Q: The target is the flavin reductase ActVB from Actinomycetes: MQRLQSETDLVPIFKEAMASLAASVTLATSLDEDGEPVGFAASTVISVSMDPPLLLVCQDKSARTHPIFSTCSEFAINLLNEEQRDLAVHFSTPGAKRFAETGFIAGRGGVPVHPDALARVHCGRERTIDAGDHTILLGRVREVDTCDGRPLIYQERGFHRIERVPKVTSDRTKSLRRQPGESVVG

The starting nanobody, numbered sequentially along its chain, is: DVQLVESGGGLVNPGGSLRLSCAASGRTFSKAYMGWFRQAPGKEREFVVAIDPQDTTIDAVSLEGRFTISRDNAKNTVYLQINSLRPEDTAVYYCASVYGYGPFGDHKESDFDYWGQGTLVTVSS

In silico complex, binder last:
Amino acid sequence: MQRLQSETDLVPIFKEAMASLAASVTLATSLDEDGEPVGFAASTVISVSMDPPLLLVCQDKSARTHPIFSTCSEFAINLLNEEQRDLAVHFSTPGAKRFAETGFIAGRGGVPVHPDALARVHCGRERTIDAGDHTILLGRVREVDTCDGRPLIYQERGFHRIERVPKVTSDRTKSLRRQPGESVVG
Amino acid sequence: DVQLVESGGGLVNPGGSLRLSCAASGRTFSKAYMGWFRQAPGKEREFVVAIDPQDTTIDAVSLEGRFTISRDNAKNTVYLQINSLRPEDTAVYYCASVYGYGPFGDHKESDFDYWGQGTLVTVSS
Repeated sequence: MQRLQSETDLVPIFKEAMASLAASVTLATSLDEDGEPVGFAASTVISVSMDPPLLLVCQDKSARTHPIFSTCSEFAINLLNEEQRDLAVHFSTPGAKRFAETGFIAGRGGVPVHPDALARVHCGRERTIDAGDHTILLGRVREVDTCDGRPLIYQERGFHRIERVPKVTSDRTKSLRRQPGESVVG
Repeated sequence: DVQLVESGGGLVNPGGSLRLSCAASGRTFSKAYMGWFRQAPGKEREFVVAIDPQDTTIDAVSLEGRFTISRDNAKNTVYLQINSLRPEDTAVYYCASVYGYGPFGDHKESDFDYWGQGTLVTVSS
């Protein structure tokens, strides 16, 4: 009996579970050693701390850009809005020129940012953490720009928009206890 | 388990068109991320096109839009339409699929879990 079968069973089930986890689509951007723009698409950005302000993003060790992000001093996180699906697809397209005629501009330190993104978060690289087949890139947040809009979401290997959960009209016979003195907001 | 069977390969003239089919067997075809790769003699297997469960497609820029993927969930089949065929398109074409979580981007052979046996396309010179 092969031990690989039990490990094989775990990974597919884990992938199925994680596909249910909805996440915002982001583009991580920086400059290479020659000052040329580089970037990768990620759905693994997490807010880590408010004091100091930290975030993380995970990068596949096999990615072409991995050496650059492992040693860069600065990077930006571009949180995409729901209208930027085609940009995300473009970043995912092998051979595509990710930064030519795609609307990126020079941000802090020359790092590319997208002016139409929902948020542009400029980070100094705080540290990296080896995590199996990925590297966790911890960023110290130094500048943030935002605009109004709704995020582009990735779930079940597809792109989605969010919809606000409708406000519940309470019936007195159904309420456990309505928020004393408070309203419910989704 | 998931099985993929390609068909439709053959000998074609330059400038011609060909449609490849990949019949999938197994559950949840409508949730599969489907792709096509090709391998020319002496070369590494390379990405051609992919289609997600919502029919969003991604194709390699080097192929200049000559390759179109589509899917028919009722038939559990994915198609590859190849137009304006050139001698350099001669290769074995592989259907591939993957389910569950995965990054969107950098389509590598290792990103796909299930593979067909391939179908040979030969473009005469």

A: All structures here are computed, so every effect on binding is a prediction rather than a measurement.

Q: What do Y99I and G105A do in the binder's CDR3?

A: Predicted binding is about the same, so the starting design remains the parent. Tyr99 only grazes the target, and isoleucine finds no lasting contact. Ala105 merely brushes target Ala41 and Ser92.

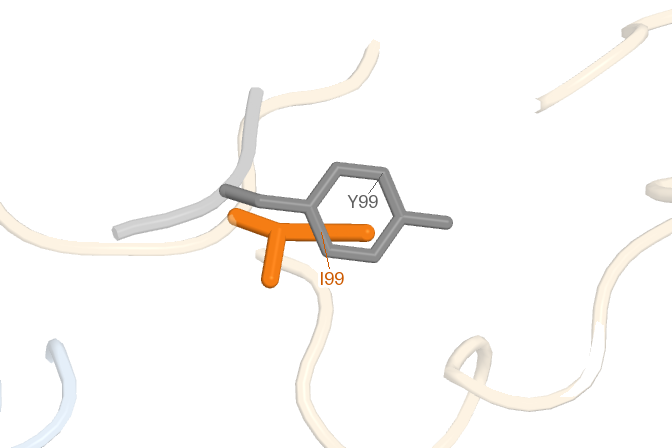
Y99I, with the old side chain gray and the new one orange; target residues, blue in these close-ups, are too distant to appear. Only one of the repeated predictions is pictured each time, with dashes for its possible hydrogen bonds; some don't hold up in repeat predictions, and the text doesn't count them.

Q: How about D52Y in CDR2 with H107L in CDR3?

A: The design ties with the parent in silico and is set aside. Tyr52 rests against target Arg157 and Phe159, which aspartate only skims, and Leu107 meets target Pro94. These contacts don't explain the flat result.

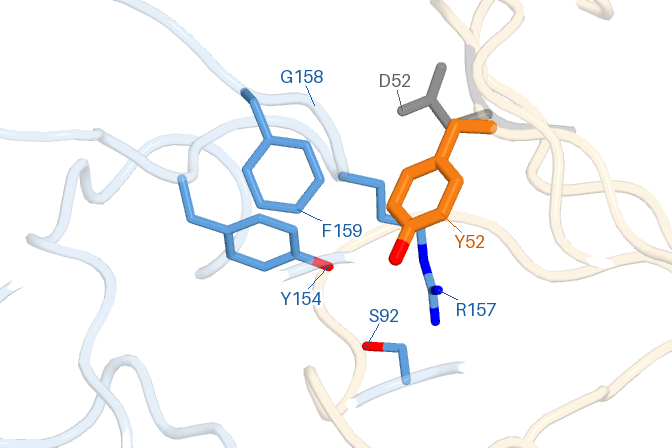
D52Y beside target Ser92, Tyr154, Arg157 and Phe159.

Q: And D52W, P103F and G105Y together?

A: They give a predicted gain and make the new parent. Three residues that hardly reach the target become aromatics that do. Trp52 lies against target Arg157 and Phe159, Phe103 against target Ala41, Ala42, Tyr154 and Phe159, and Tyr105 against target Phe40, Ala41 and Asp60. Covering this largely nonpolar surface probably helps, though no single swap can take the credit.

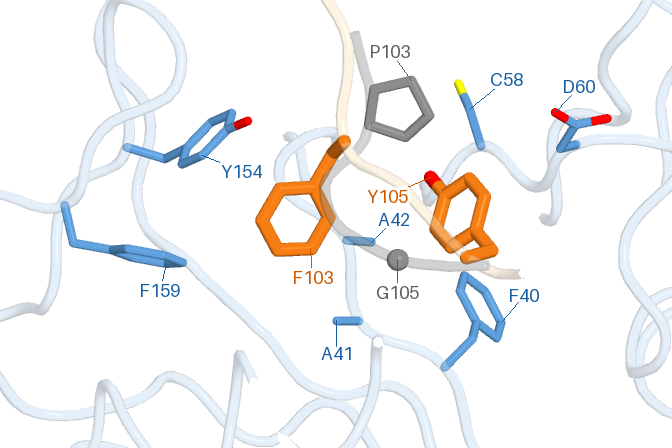
P103F and G105Y among target Phe40, Ala41, Ala42, Asp60, Tyr154 and Phe159.

Q: What happens with Q54D and I58P in CDR2?

A: Predicted binding is weaker, so both are dropped. Asp54 forms a salt bridge with target Arg85 but gives up glutamine's hydrogen bond to the backbone of target Phe159. Pro58 loses isoleucine's packing on target Val89, Ser92 and Thr93. The binder shifts, and its framework Val61 leaves target Pro94 through Ala96, which may outweigh the new charge pair.

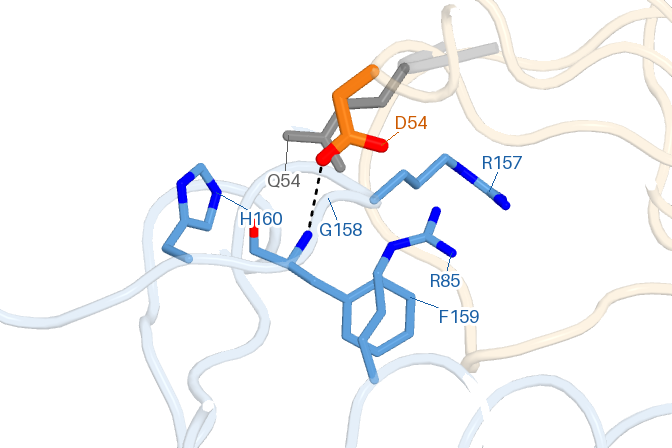
Q54D near target Arg85, Gly158 and Phe159.

Q: What about Y105T and D106E in CDR3?

A: The prediction hardly moves, and the parent stays. Thr105 gives up tyrosine's packing, while Glu106 keeps aspartate's hydrogen bond to the backbone of target Arg64 but loses the salt bridge. The ring at 105 therefore looks dispensable.

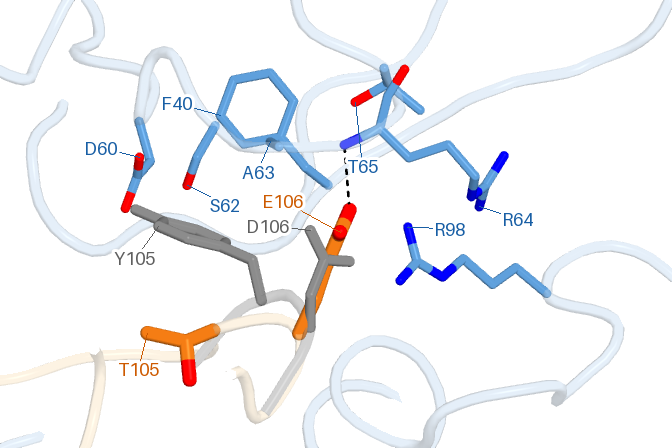
Y105T and D106E near target Phe40, Asp60, Ala63 and Arg64.

Q: How does I58V with Y105E fare?

A: It outperforms the parent in silico and replaces it. The shorter Val58 keeps only the contact with target Thr93. Glu105 trades aromatic packing for hydrogen bonds to target Thr65, at both side chain and backbone, and its own backbone bonds to target Arg98. A carboxylate plausibly suits this polar patch, although the two swaps are not separated.

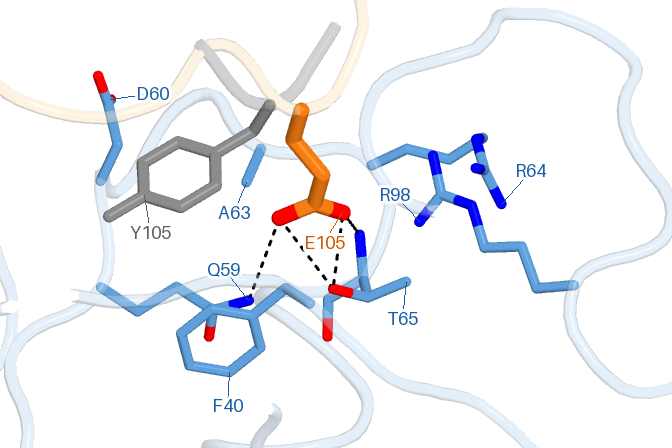
Y105E beside target Arg64, Thr65 and Arg98.

Q: What comes of T56D in CDR2 plus E105Q?

A: The result is a predicted loss, and neither is kept. Asp56 exchanges threonine's packing on target Val89 for a salt bridge with target Arg85. Gln105, similar in size to glutamate but uncharged, loses the bonds to target Thr65 and Arg98. Charge may matter at 105, but either swap could be responsible.

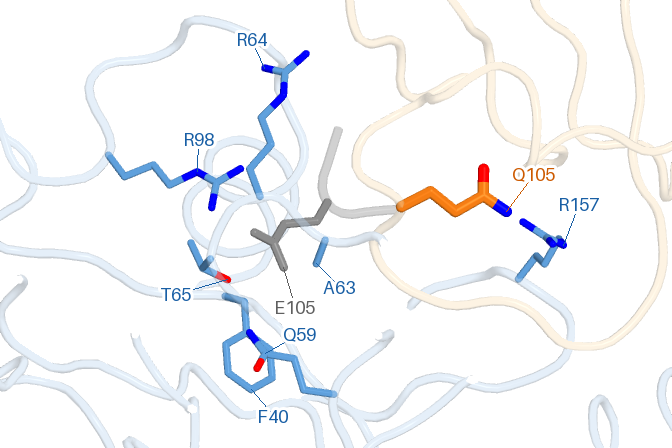
E105Q with target Thr65, Arg98 and Arg157.

Q: And F103R with K108Y, both in CDR3?

A: Predicted binding is much weaker, so the parent stands. Phe103 nestles among target Val25, Ala41, Ala42, Tyr154 and Phe159, whereas arginine bonds to target His134 instead, probably because that pocket accommodates charge poorly. Tyr108 also loses lysine's hydrogen bond to target Ser62.

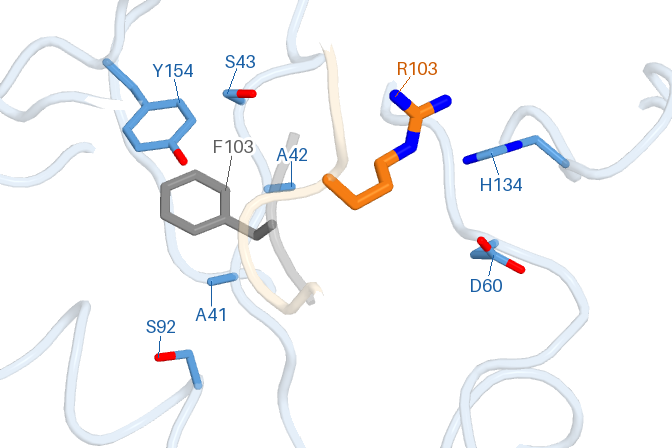
F103R near target Ala41, Ala42, His134 and Tyr154.

Q: What do Y33M in CDR1 and D106K do?

A: The design underperforms in silico and is discarded. Met33 leans on target Arg157 as tyrosine does. Reversing the charge at 106 breaks the links to target Arg64, and lysine pairs with target Asp60 and His134 instead. The new partners may pull the loop from its preferred position.

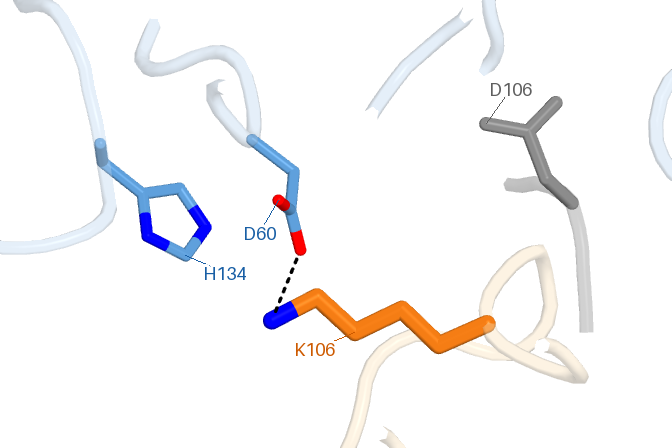
D106K near target Asp60 and His134, with the old binder laid onto the new pose.

Q: What if D106K comes with E105D?

A: That brings a large predicted loss, and both are rejected. Lys106 again leaves target Arg64 for Asp60. Asp105 keeps the negative charge but loses the bonds to target Thr65 and Arg98, suggesting that glutamate's extra reach matters too.

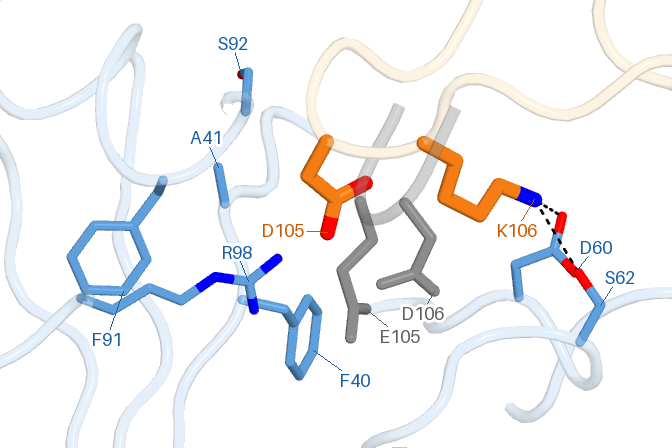
E105D and D106K near target Phe40, Asp60, Ser92 and Arg98.

Q: How do Y101V, F104W and E105Y work out in CDR3?

A: In silico they underperform badly, leaving the parent in place. Val101 still touches target Lys15 and Met18 but loses tyrosine's contact with target Ala19. Position 104 moves from target Arg157 to Ala41, and Tyr105 only brushes target Ser92. The loop seems to settle differently, with the blame hard to divide.

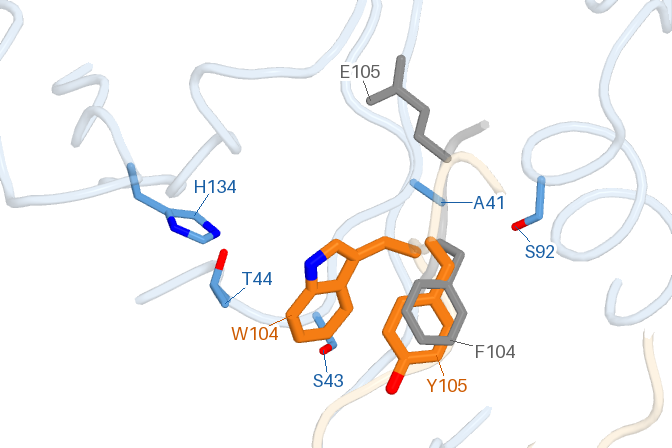
E105Y and F104W near target Ala41, Ser92 and His134, with the old binder laid onto the new pose.

Q: What about tryptophans, through G102W and E105W?

A: Predicted binding is far weaker, and neither carries forward. The backbone of Gly102 bonds to target Tyr154 and Arg157, an approach that may depend on having no side chain. Trp102 loses both bonds and lies against target His134, while Trp105 forfeits glutamate's polar contacts.

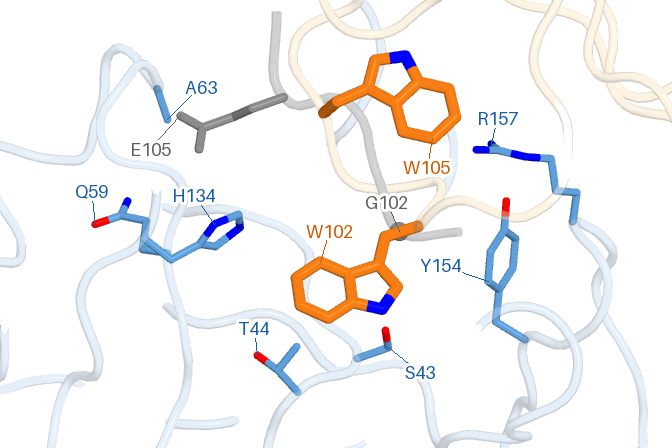
G102W and E105W near target Gln59, His134, Tyr154 and Arg157.

Q: And F103P with E105G, restoring the starting residues?

A: This is a predicted loss, so the parent is retained. Pro103 only skims target Tyr154 and Arg157 rather than filling the pocket, and Gly105 has no side chain to offer target Thr65. That supports the value of phenylalanine and glutamate as a pair.

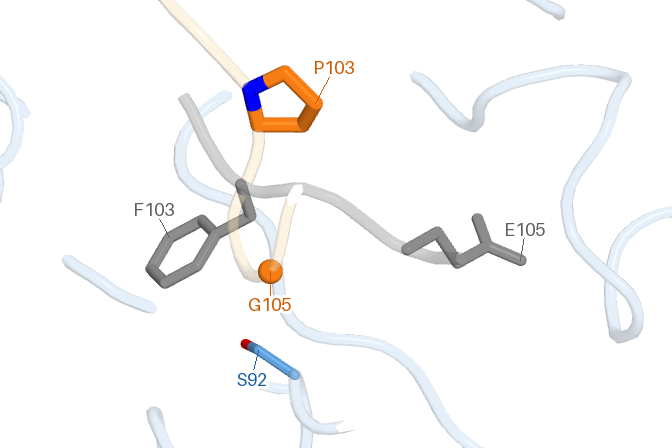
F103P and E105G near target Ser92, with the old binder laid onto the new pose.

Q: What follows from P53M in CDR2 and F103Y?

A: Predicted binding is weaker, and the swaps are dropped. Met53 loses proline's snug contact with target Arg157. Tyr103 adds just a hydroxyl, yet leaves the pocket for target His134, as arginine does. The pocket may disfavor a polar tip, though P53M could contribute.

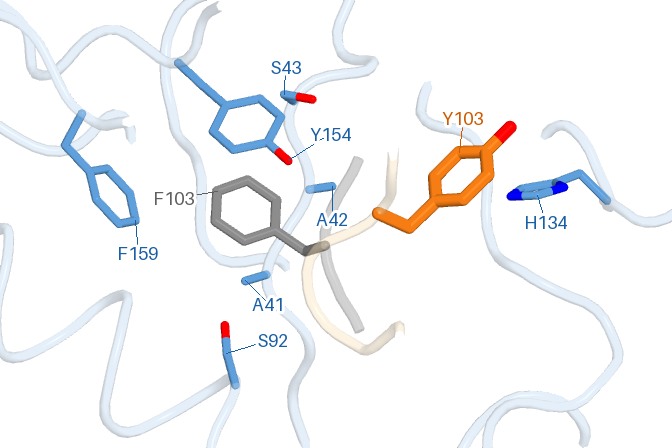
F103Y near target Ala41, Ala42, His134, Tyr154 and Phe159.

Q: What do R27G in CDR1 and T56I do?

A: The design outperforms the parent in silico, and both swaps are kept. Neither residue at 27 holds a contact with the target. Thr56 touches only target Val89, while isoleucine also reaches target Arg85 and Phe159. This broader nonpolar packing is the likelier cause, but an indirect effect of Gly27 is possible.

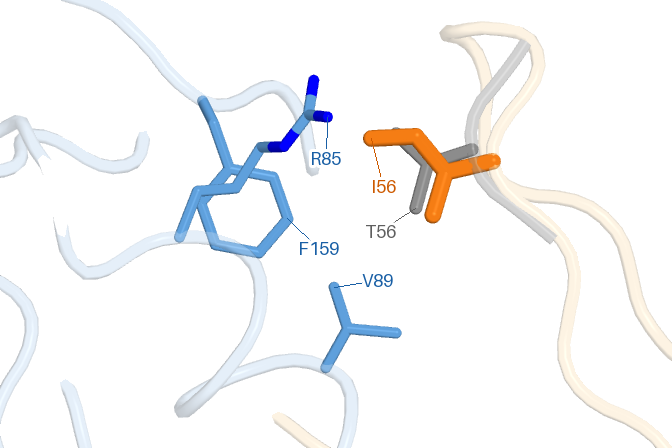
T56I against target Arg85, Val89 and Phe159.

Q: Which design is best overall?

A: That last one, which differs from the start by R27G, D52W, T56I, I58V, P103F and G105E. Its predicted binding is much stronger than the start's, with moderate confidence in the modeled interface.

Its sequence is: DVQLVESGGGLVNPGGSLRLSCAASGGTFSKAYMGWFRQAPGKEREFVVAIWPQDITVDAVSLEGRFTISRDNAKNTVYLQINSLRPEDTAVYYCASVYGYGFFEDHKESDFDYWGQGTLVTVSS

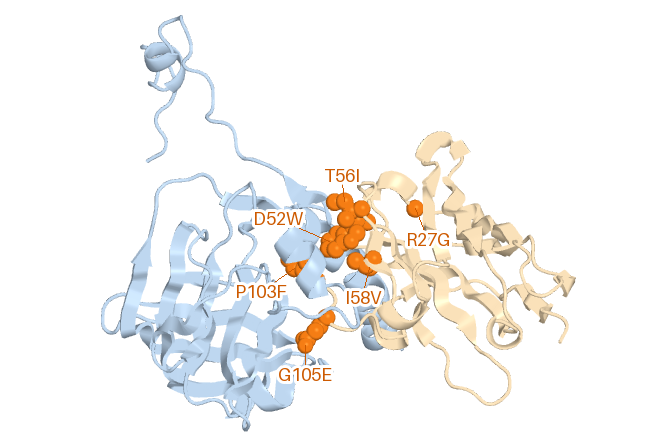
The final complex, with the target pale blue, the binder pale orange and side chains that differ from the start as orange spheres.

Q: What does this target want from a binder?

A: The predictions favor a nonpolar center with well-placed polar contacts beside it, though every inference comes from combined swaps. Binder Phe103 fills the pocket formed by target Val25, Ala41, Ala42, Tyr154 and Phe159. Binder Gly102 lets the backbone bond to target Tyr154 and Arg157, and binder Tyr101 covers target Met18 and Ala19.

In CDR2, they favor a large aromatic at 52, proline at 53 and nonpolar residues at 56 and 58, spanning target Arg157, Phe159, Val89 and Thr93. On the polar side, they favor a long acidic side chain at binder 105 for target Thr65 and Arg98, and an acid at 106 for target Arg64.

Designs fare worse in silico with a polar or small residue at binder 103, bulk at 102, lysine at 106, proline at 58 or the loss of Glu105. Aspartates at 54 or 56 pair with target Arg85, yet both appear in predicted losses, so a new salt bridge alone is no sign of improvement.